# Changing a minibinder against a DUF4878 domain-containing protein

Our target was a DUF4878 domain-containing protein from unclassified candidate division Zixibacteria.

Target sequence: MKKKKCSYSILVFLLFISCSSGNKPKDTVMSFFGAMRSADTLGIERTLDLEQILAERKNEFLETGRTAEAESLNKDKLIGELTVGNLNQMWLKNQIVVGKTEKQGDTATVEVSFIDTNTGTQYYNKMALYRKDKVWKIFAFKVLK

Starting minibinder: ESIEDRLDNLQYLIQLAYYQFKYRYGGSPEDEEFLAILESLFEQVESILNSDDDLEDYEEEYEEIFESYKSALQERFGYEGDPDNFDFEEYLQ

The two are predicted to dock like this:
Amino acid sequence: MKKKKCSYSILVFLLFISCSSGNKPKDTVMSFFGAMRSADTLGIERTLDLEQILAERKNEFLETGRTAEAESLNKDKLIGELTVGNLNQMWLKNQIVVGKTEKQGDTATVEVSFIDTNTGTQYYNKMALYRKDKVWKIFAFKVLK
Amino acid sequence: ESIEDRLDNLQYLIQLAYYQFKYRYGGSPEDEEFLAILESLFEQVESILNSDDDLEDYEEEYEEIFESYKSALQERFGYEGDPDNFDFEEYLQ
């Protein structure tokens, strides 16, 4: 009987968050990307505050002059972008590294790095989270750039 | 802040270094050695983070792993600054 320990190599980090406690901001972010990879709509709903993410995404479109896209965006379209659409493809074609956490009480930011697997070029994002009822949820991230 | 927070950050730095270098390295023995060192350091941090122990008891181990990572950057790239500020774009061809 083959057994695998939680201390897997650096190469499998995104597939194995099972050994970490489930109560850290980093754990929510890792679960979110796992849900994106498996097109798990319920997992996305558990890890994101969709109302706030939608509002921030619309604002991002407006700030860059893409008003038609902001006006047409809704929760179903956002979930579609995260599970099967361009946002899913844009992020998941990279190696994703999750880790740098800055926590202050019931809020946190988690840095996420996207490393292009062809060039090694790094892009990063800071995901903002809050804790309510001992559950961390992502309420903001940026997509553009 | 906490030892756990420091270990998490160190693991993140090691992973960034590993993947940024992995997709650019030229395959020399020196390059392979650097990647092997990073894999070893990642696994050491992961082992501590997954332990049932009070992580505040691991300050000496954290310092040793951090210094090993810092030394690896110095040996491979000549970098002598703060590992948090290391910019691989400046050192990778």

Every structure here, and every gain, loss or tie in binding, was a computational estimate rather than a measurement.

## F88R

So here's the deal with the F88R mutant: it was predicted to bind the target better than the starting design. The binder's Phe88, in a loop, had made no lasting contact. Arg88 formed a salt bridge with the target's Glu111 and lay against its Tyr124, plausibly because arginine offers both reach and positive charge. The binder also shifted, bringing its Glu89 against the target's Gln122 and Tyr123. This mutant became the template, the best design so far, on which further changes were made.

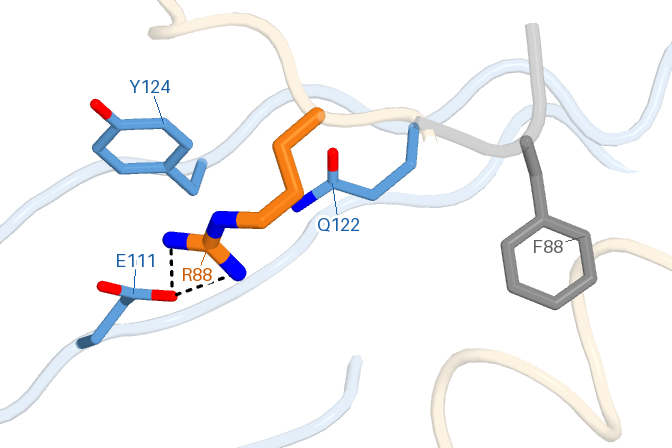
F88R near the target's Glu111, Gln122 and Tyr124 (blue), with the old side chain gray, the new one orange and the old binder overlaid on the new pose. In every panel, a dashed line is a polar contact in that particular model; some don't hold up in repeat predictions, and the text doesn't count them.

## Y12T and Y23T

Against the target, Y12T with Y23T made for a far worse predicted binder. Both tyrosines sat on the binder's first helix. Tyr12 had covered the target from Val97 to Lys100 and hydrogen-bonded to Glu111 and Ser113, while Tyr23 had met Gln95 and Thr117. Threonine keeps a hydroxyl but probably lacked the reach and surface. The mutant could not be placed reliably, and the template stood.

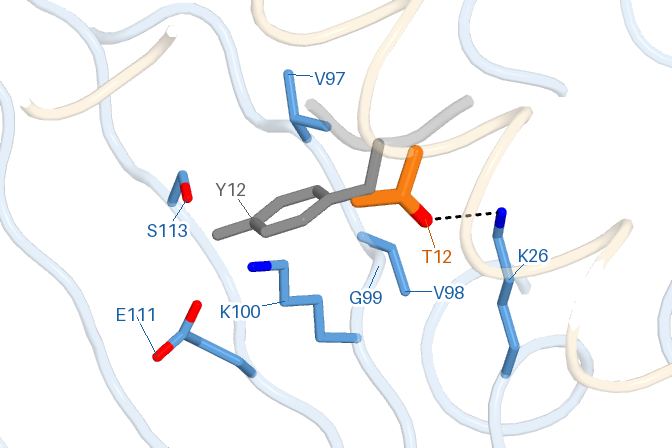
Y12T with the target's Val97 to Lys100, Glu111 and Ser113.

## Y19V and Y91Q

In terms of predicted binding, Y19V with Y91Q was a step backward from the template. Val19, on the first helix, still touched the target's Gln95 and added Leu14 and Ile115. The clearer loss was in the binder's tail, where Tyr91 had rested against the target's Tyr123 and Leu144 and bonded backbone to backbone with Tyr124. Gln91 only grazed Gly120 and Gln122. That loss may have mattered, though neither change was tried alone and neither was kept.

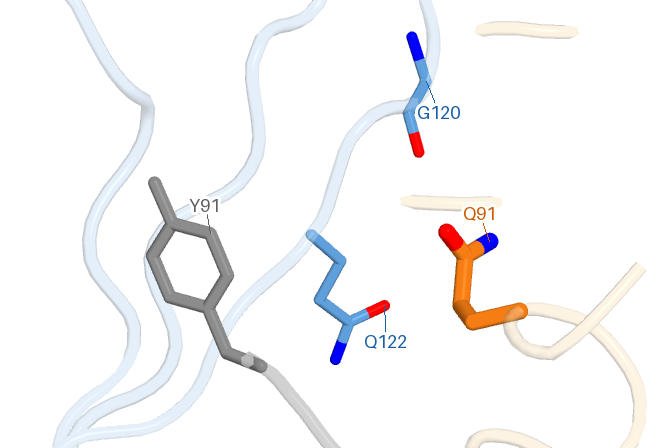
Y91Q near the target's Gly120 and Gln122, with the old binder overlaid on the new pose.

## E1L

The modelled grip of the E1L mutant on the target loosened sharply. Glu1, at the binder's very tip, had held no regular contact, yet with leucine there no dependable binding position emerged. The contacts did not explain this, and Glu1 stayed.

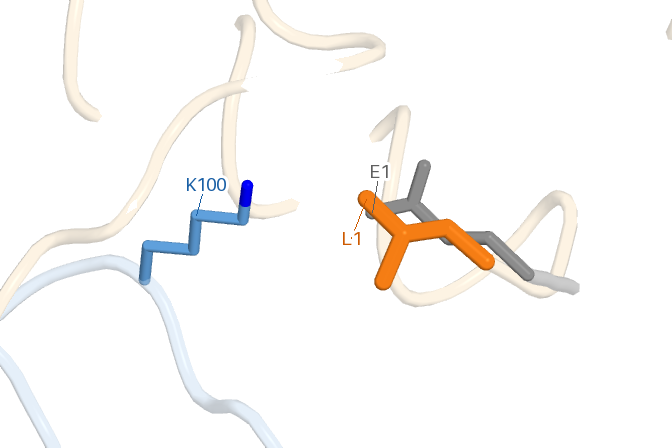
E1L near the target's Lys100, with the mutant overlaid on the earlier pose.

## L16A and E89V

Introducing L16A and E89V left the binder's predicted affinity about the same. Leu16, on the first helix, had nestled against the target's Val97, Ser113 and Ile115, whereas alanine only brushed that surface. In the tail, Val89 kept the contact with the target's Tyr123 and bonded through its backbone to Gln122 and Tyr124. Backbone bonds need no particular side chain, which may explain the tolerance, although the two changes could also have offset each other. The template was retained.

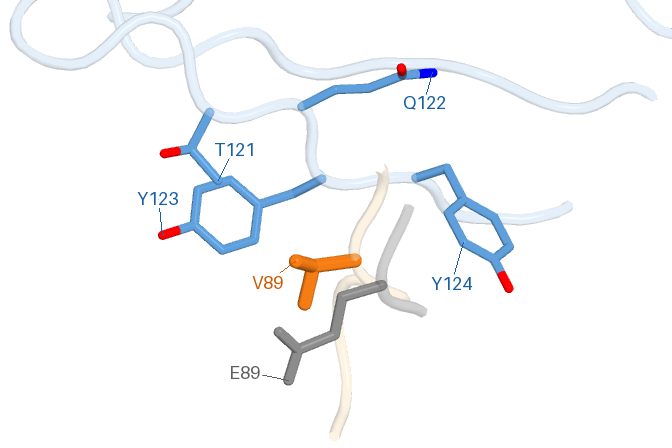
E89V beside the target's Thr121 to Tyr124.

## D8W and S51Q

So here's the deal with D8W plus S51Q: the mutant was predicted to bind worse. Asp8, on the first helix, had lightly touched the target's Lys24 and Lys26. Trp8 leaned on Lys26 but gave up a negative charge near those lysines. Gln51, in a binder loop, gained only a glancing contact with the target's Lys5, and the bridge from the binder's Arg88 to Glu111 disappeared. Both changes were dropped.

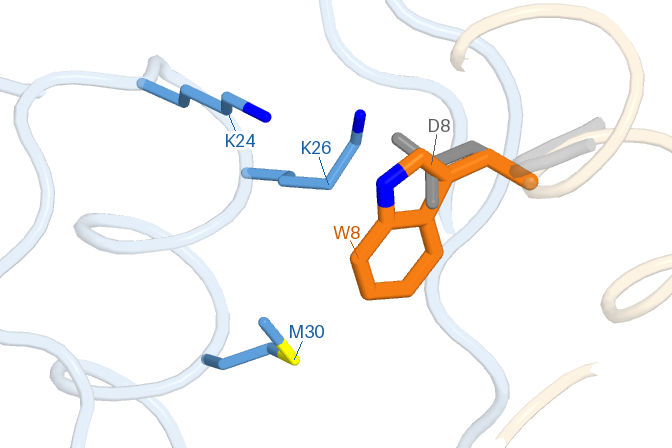
D8W with the target's Lys24, Lys26 and Met30.

## E1M and D8E

Against the target, E1M with D8E made for a much poorer binder in the prediction, with no trustworthy placement. D8E preserved the charge near the target's Lys24 and Lys26, while E1M, like E1L, put a hydrophobic residue at the binder's tip. That parallel cast suspicion on position 1, but it did not clear Glu8. The template stayed.

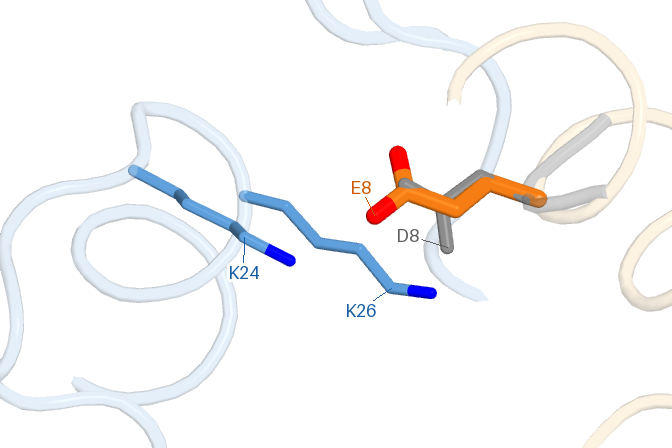
D8E near the target's Lys24 and Lys26, with the mutant overlaid on the earlier pose.

## Q15R and L16N

In terms of computed binding, Q15R with L16N fell short of the template. On the first helix, Arg15 touched the target's Val97 just as glutamine had. Asn16 traded leucine's contacts with Val97 and Ile115 for a hydrogen bond to Ser113. The binder shifted, and its Tyr12 lost its own bond to that serine. A polar group may have suited this largely hydrophobic patch poorly, but the pair was tested, and discarded, together.

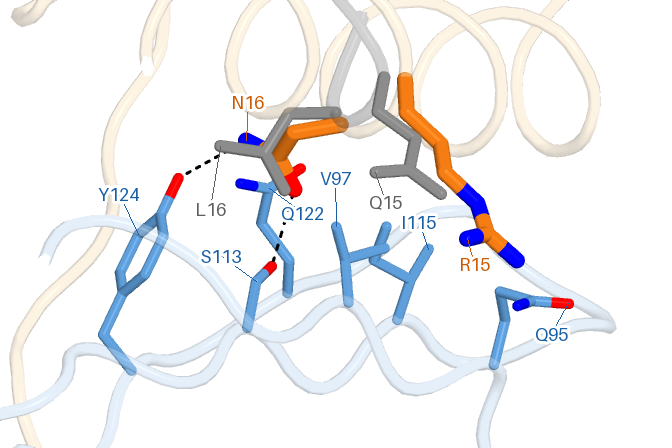
L16N and Q15R with the target's Val97, Ser113 and Ile115.

## E4R

The grip of the E4R mutant was predicted to loosen. The binder's Glu4, early in the first helix, had formed a salt bridge with the target's Lys24. Arginine put a positive charge beside that lysine, presumably turning attraction into repulsion. The binder's Arg88 also lost its hold on Glu111 and Tyr124. Glu4 was kept.

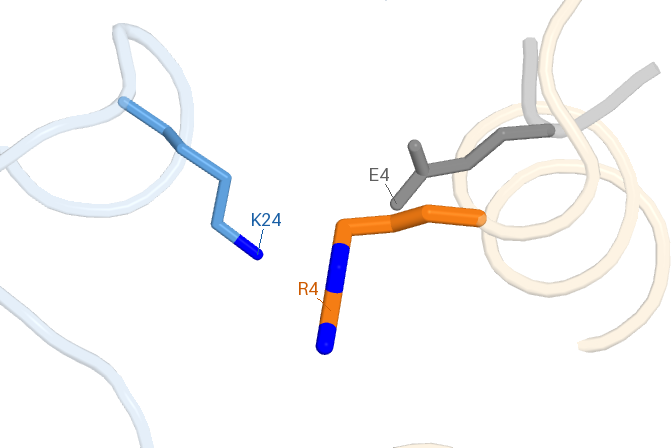
E4R beside the target's Lys24.

## R88Y

Introducing R88Y lowered the binder's expected affinity. The salt bridge to the target's Glu111 and the contact with Tyr124 both vanished, and tyrosine found no lasting partner. You will recall that phenylalanine had found none either. This loop position seemed to favor a long, positive side chain over an aromatic ring, so Arg88 remained.

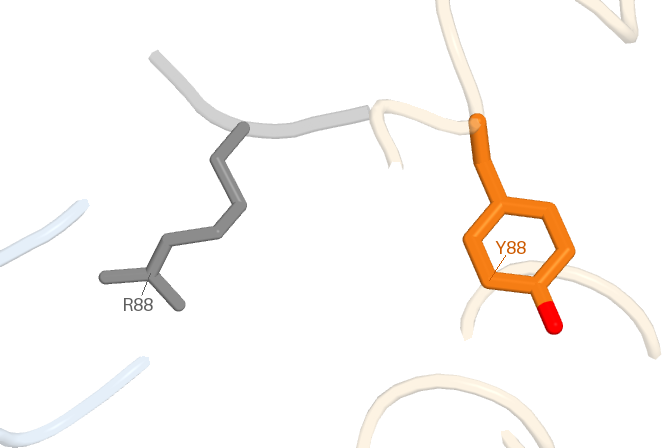
R88Y, with the old binder overlaid on the new pose.

## L16I and E39D

So here's the deal with L16I plus E39D: the mutant was modelled as binding better. Ile16 stayed against the target's Val97 and Ser113, though it let go of Ile115. On the binder's second helix, Glu39 had lacked a regular partner, whereas the shorter Asp39 hydrogen-bonded to the backbone of the target's Ile10. That bond was a plausible contributor, but neither change was isolated. Although the binder's tail lost backbone bonds to Tyr124, this became the new template.

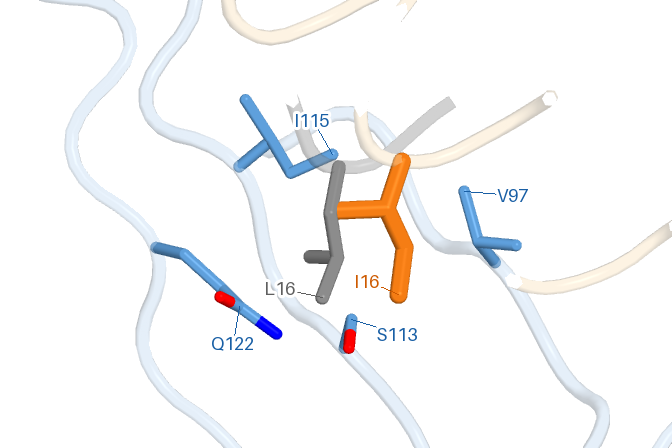
L16I with the target's Val97, Ser113, Ile115 and Gln122.

## E43Q

Against the target, E43Q made for an essentially unchanged binder in the prediction. Glu43, on the second helix, had skimmed the target's Tyr8 and Ser9. The neutral Gln43 settled against both and added a hydrogen bond involving backbone with Ser7. Those closer contacts brought no clear benefit, and the change was not adopted.

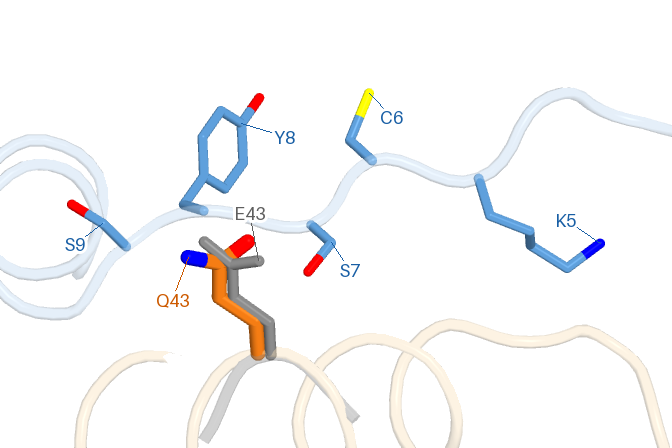
E43Q alongside the target's Lys5 to Ser9.

## Y18I and Y19H

In terms of predicted binding, Y18I with Y19H lost ground to the template. On the first helix, Tyr18 had touched the target's Ile10, while Tyr19 had spanned Ile10, Leu14, Gln95, Val97 and Ile115. Ile18 made no lasting contact, His19 retained only Gln95 and Ile115, and the binder shifted. The smaller side chains probably covered this hydrophobic surface less well. Both tyrosines stayed.

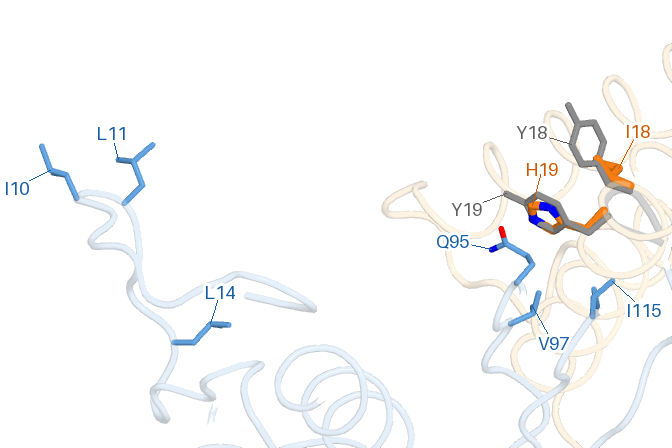
Y19H and Y18I with the target's Ile10, Leu14, Gln95, Val97 and Ile115.

## Y12N

The computed grip of the Y12N mutant loosened greatly. Asn12 hydrogen-bonded to the target's Lys26 and the backbone of Gly99, but it lost most of tyrosine's broad footprint, including the bonds to Glu111 and Ser113. The binder moved as well. Here Tyr12 was changed alone, and new hydrogen bonds apparently could not replace a large ring with a hydroxyl at its tip. The template held.

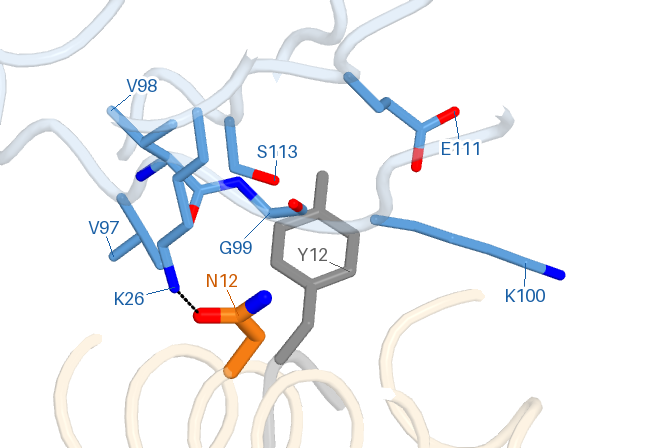
Y12N with the target's Lys26, Val97 to Lys100, Glu111 and Ser113.

## D8H and Y12A

Introducing D8H and Y12A cut the binder's predicted affinity steeply and left its placement uncertain. Asp8 had made only slight contact with the target's Lys26, whereas alanine at position 12 removed the whole ring that had lain across Val97 to Lys100. Given Y12N, that loss was the likelier cause, though His8 may have contributed. Neither was carried forward.

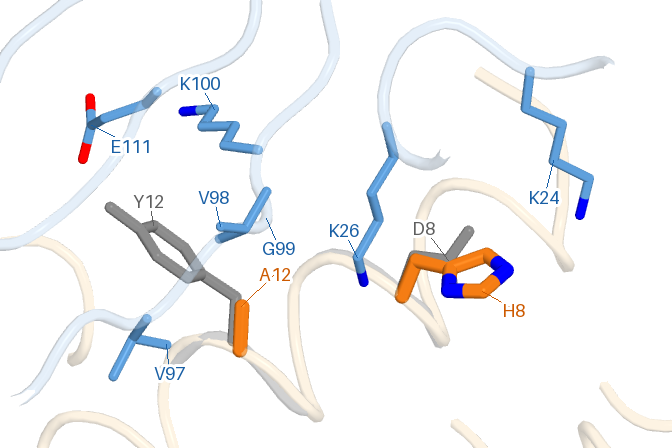
Y12A and D8H near the target's Lys24, Lys26, Val97 to Lys100 and Glu111, with the mutant overlaid on the earlier pose.

## Q20R and Y25V

So here's the deal with Q20R plus Y25V: the prediction was for better binding. Arg20, on the first helix, kept glutamine's contact with the target's Gln122 but not with Ile115. In the following loop, Val25 met the target's Thr119, where tyrosine had had no consistent partner. Elsewhere, the binder's Asp8 gained a salt bridge to Lys24, while its Arg24 lost bonds to the target's backbone. With credit impossible to divide, both changes entered the template.

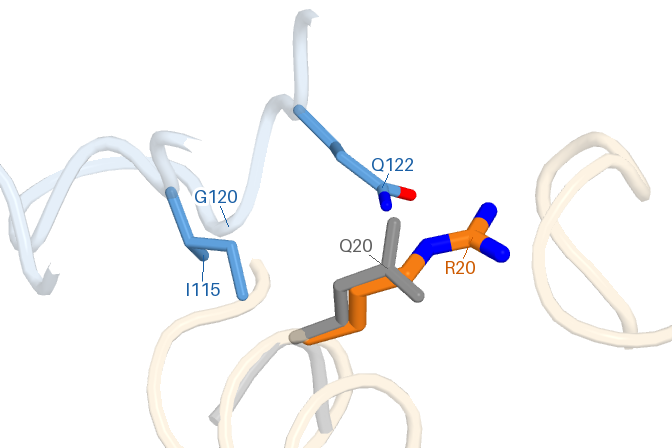
Q20R with the target's Ile115, Gly120 and Gln122.

## E43Q on the updated template

Against the target, E43Q now made for a far worse predicted binder. Glutamine touched the target's Ser9 just as glutamate had, so the local contacts offered no explanation. Farther away, the binder's Tyr12 lost close contact with Glu111 and Ser113, and its Ile16 slipped off Ser113. Notice that a change that had been neutral on one template was costly on the next. Glu43 stayed.

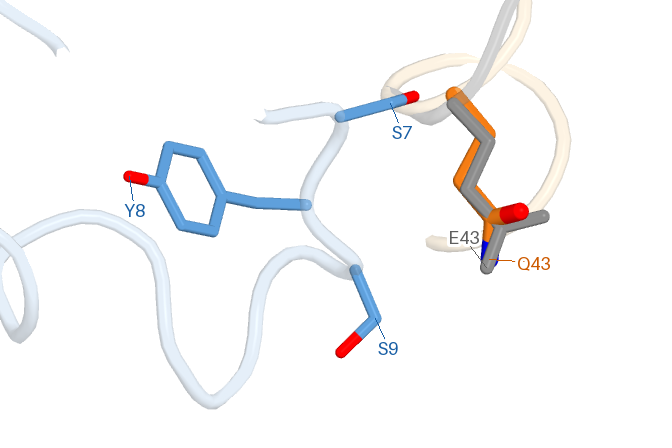
E43Q beside the target's Ser7, Tyr8 and Ser9.

## F86D

In terms of predicted binding, F86D was an improvement over the template. Neither phenylalanine nor aartate-like replacement chemistry could be judged from direct contacts, since position 86, on the binder's fourth helix, held none before or after. The binder shifted, however, and its Asp87 no longer sat near the like-charged Glu111 of the target. Its Ile16, Tyr23 and Glu89 gained contacts with the target's Gln122, Gln95 and Tyr123, respectively. The benefit was presumably indirect, and Asp86 joined the template.

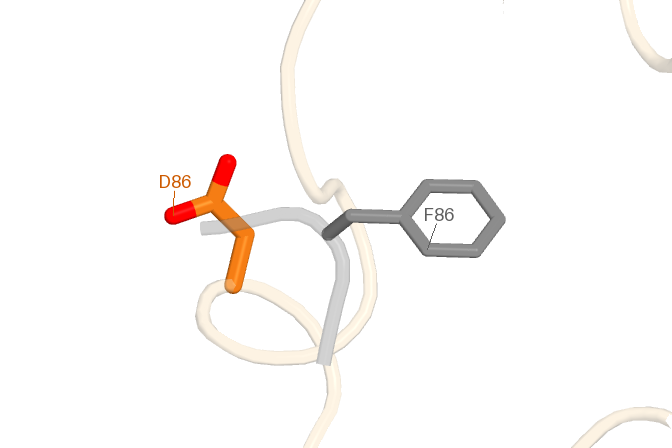
F86D, with the old binder overlaid on the new pose.

## Y19Q

The grip of the Y19Q mutant was predicted to loosen markedly. Tyr19 had hydrogen-bonded to the backbone of the target's Ile10 and lain against Ile10, Gln95, Val97 and Ile115. Glutamine sustained none of this. The binder shifted, its Ile16 and Arg20 left Gln122, and its Tyr23 lost the bond to Gln95. The ring seemed to brace its neighbors too, and Tyr19 was retained.

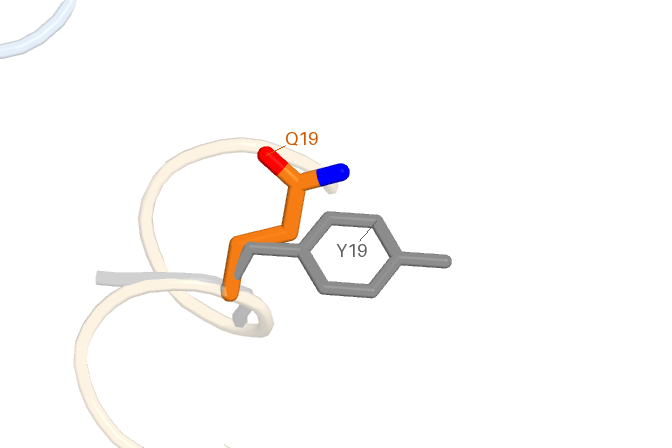
Y19Q, with the old binder overlaid on the new pose.

## The resulting design

The best design overall carried L16I, Q20R, Y25V, E39D, F86D and F88R. It was predicted to bind far better than the start, with a confidently modelled interface.

Final sequence: ESIEDRLDNLQYLIQIAYYRFKYRVGGSPEDEEFLAILDSLFEQVESILNSDDDLEDYEEEYEEIFESYKSALQERFGYEGDPDNDDREEYLQ

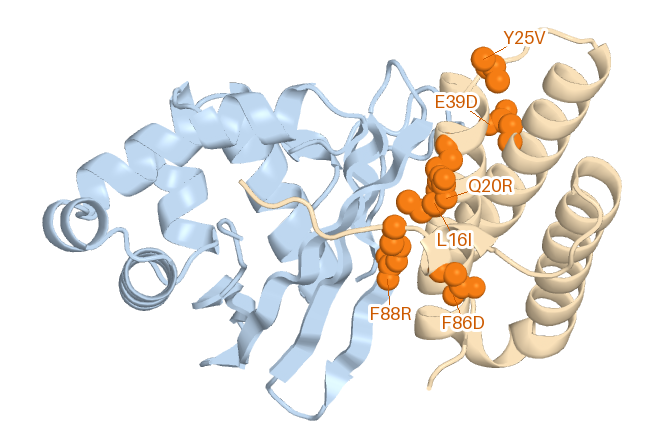
The final complex, with the target pale blue, the binder pale orange and side chains that differ from the start shown as orange spheres.

## What this target wanted

So what should you take away? The predictions favored tyrosines on the binder's first helix: Tyr12 across the target's Val97 to Lys100, bonding to Glu111 and Ser113, and Tyr19 among Ile10, Gln95, Val97 and Ile115. Every mutant with a smaller residue at either position fared worse. The binder's Tyr18, Tyr23 and hydrophobic Ile16 extended that surface, though they were never changed alone.

The predictions also favored complementary charges, with the binder's Glu4 and Asp8 facing the target's Lys24, Asp8 also reaching Lys26, and Arg88 facing Glu111. On the second helix, Asp39 bonded to the target's Ile10 backbone, and Phe42 lay against Ile10 and Phe13. In the tail, Glu89 and Tyr91 paired with the backbone of the target's Tyr124, and Tyr91's ring sat among Met90, Trp91, Phe114 and Tyr123.

The things to avoid, on these predictions, were shrinking Tyr12 or Tyr19, a positive charge at binder position 4, an aromatic ring at 88 and, for reasons the contacts left unclear, a hydrophobic residue at 1 or glutamine at 43 in the later template.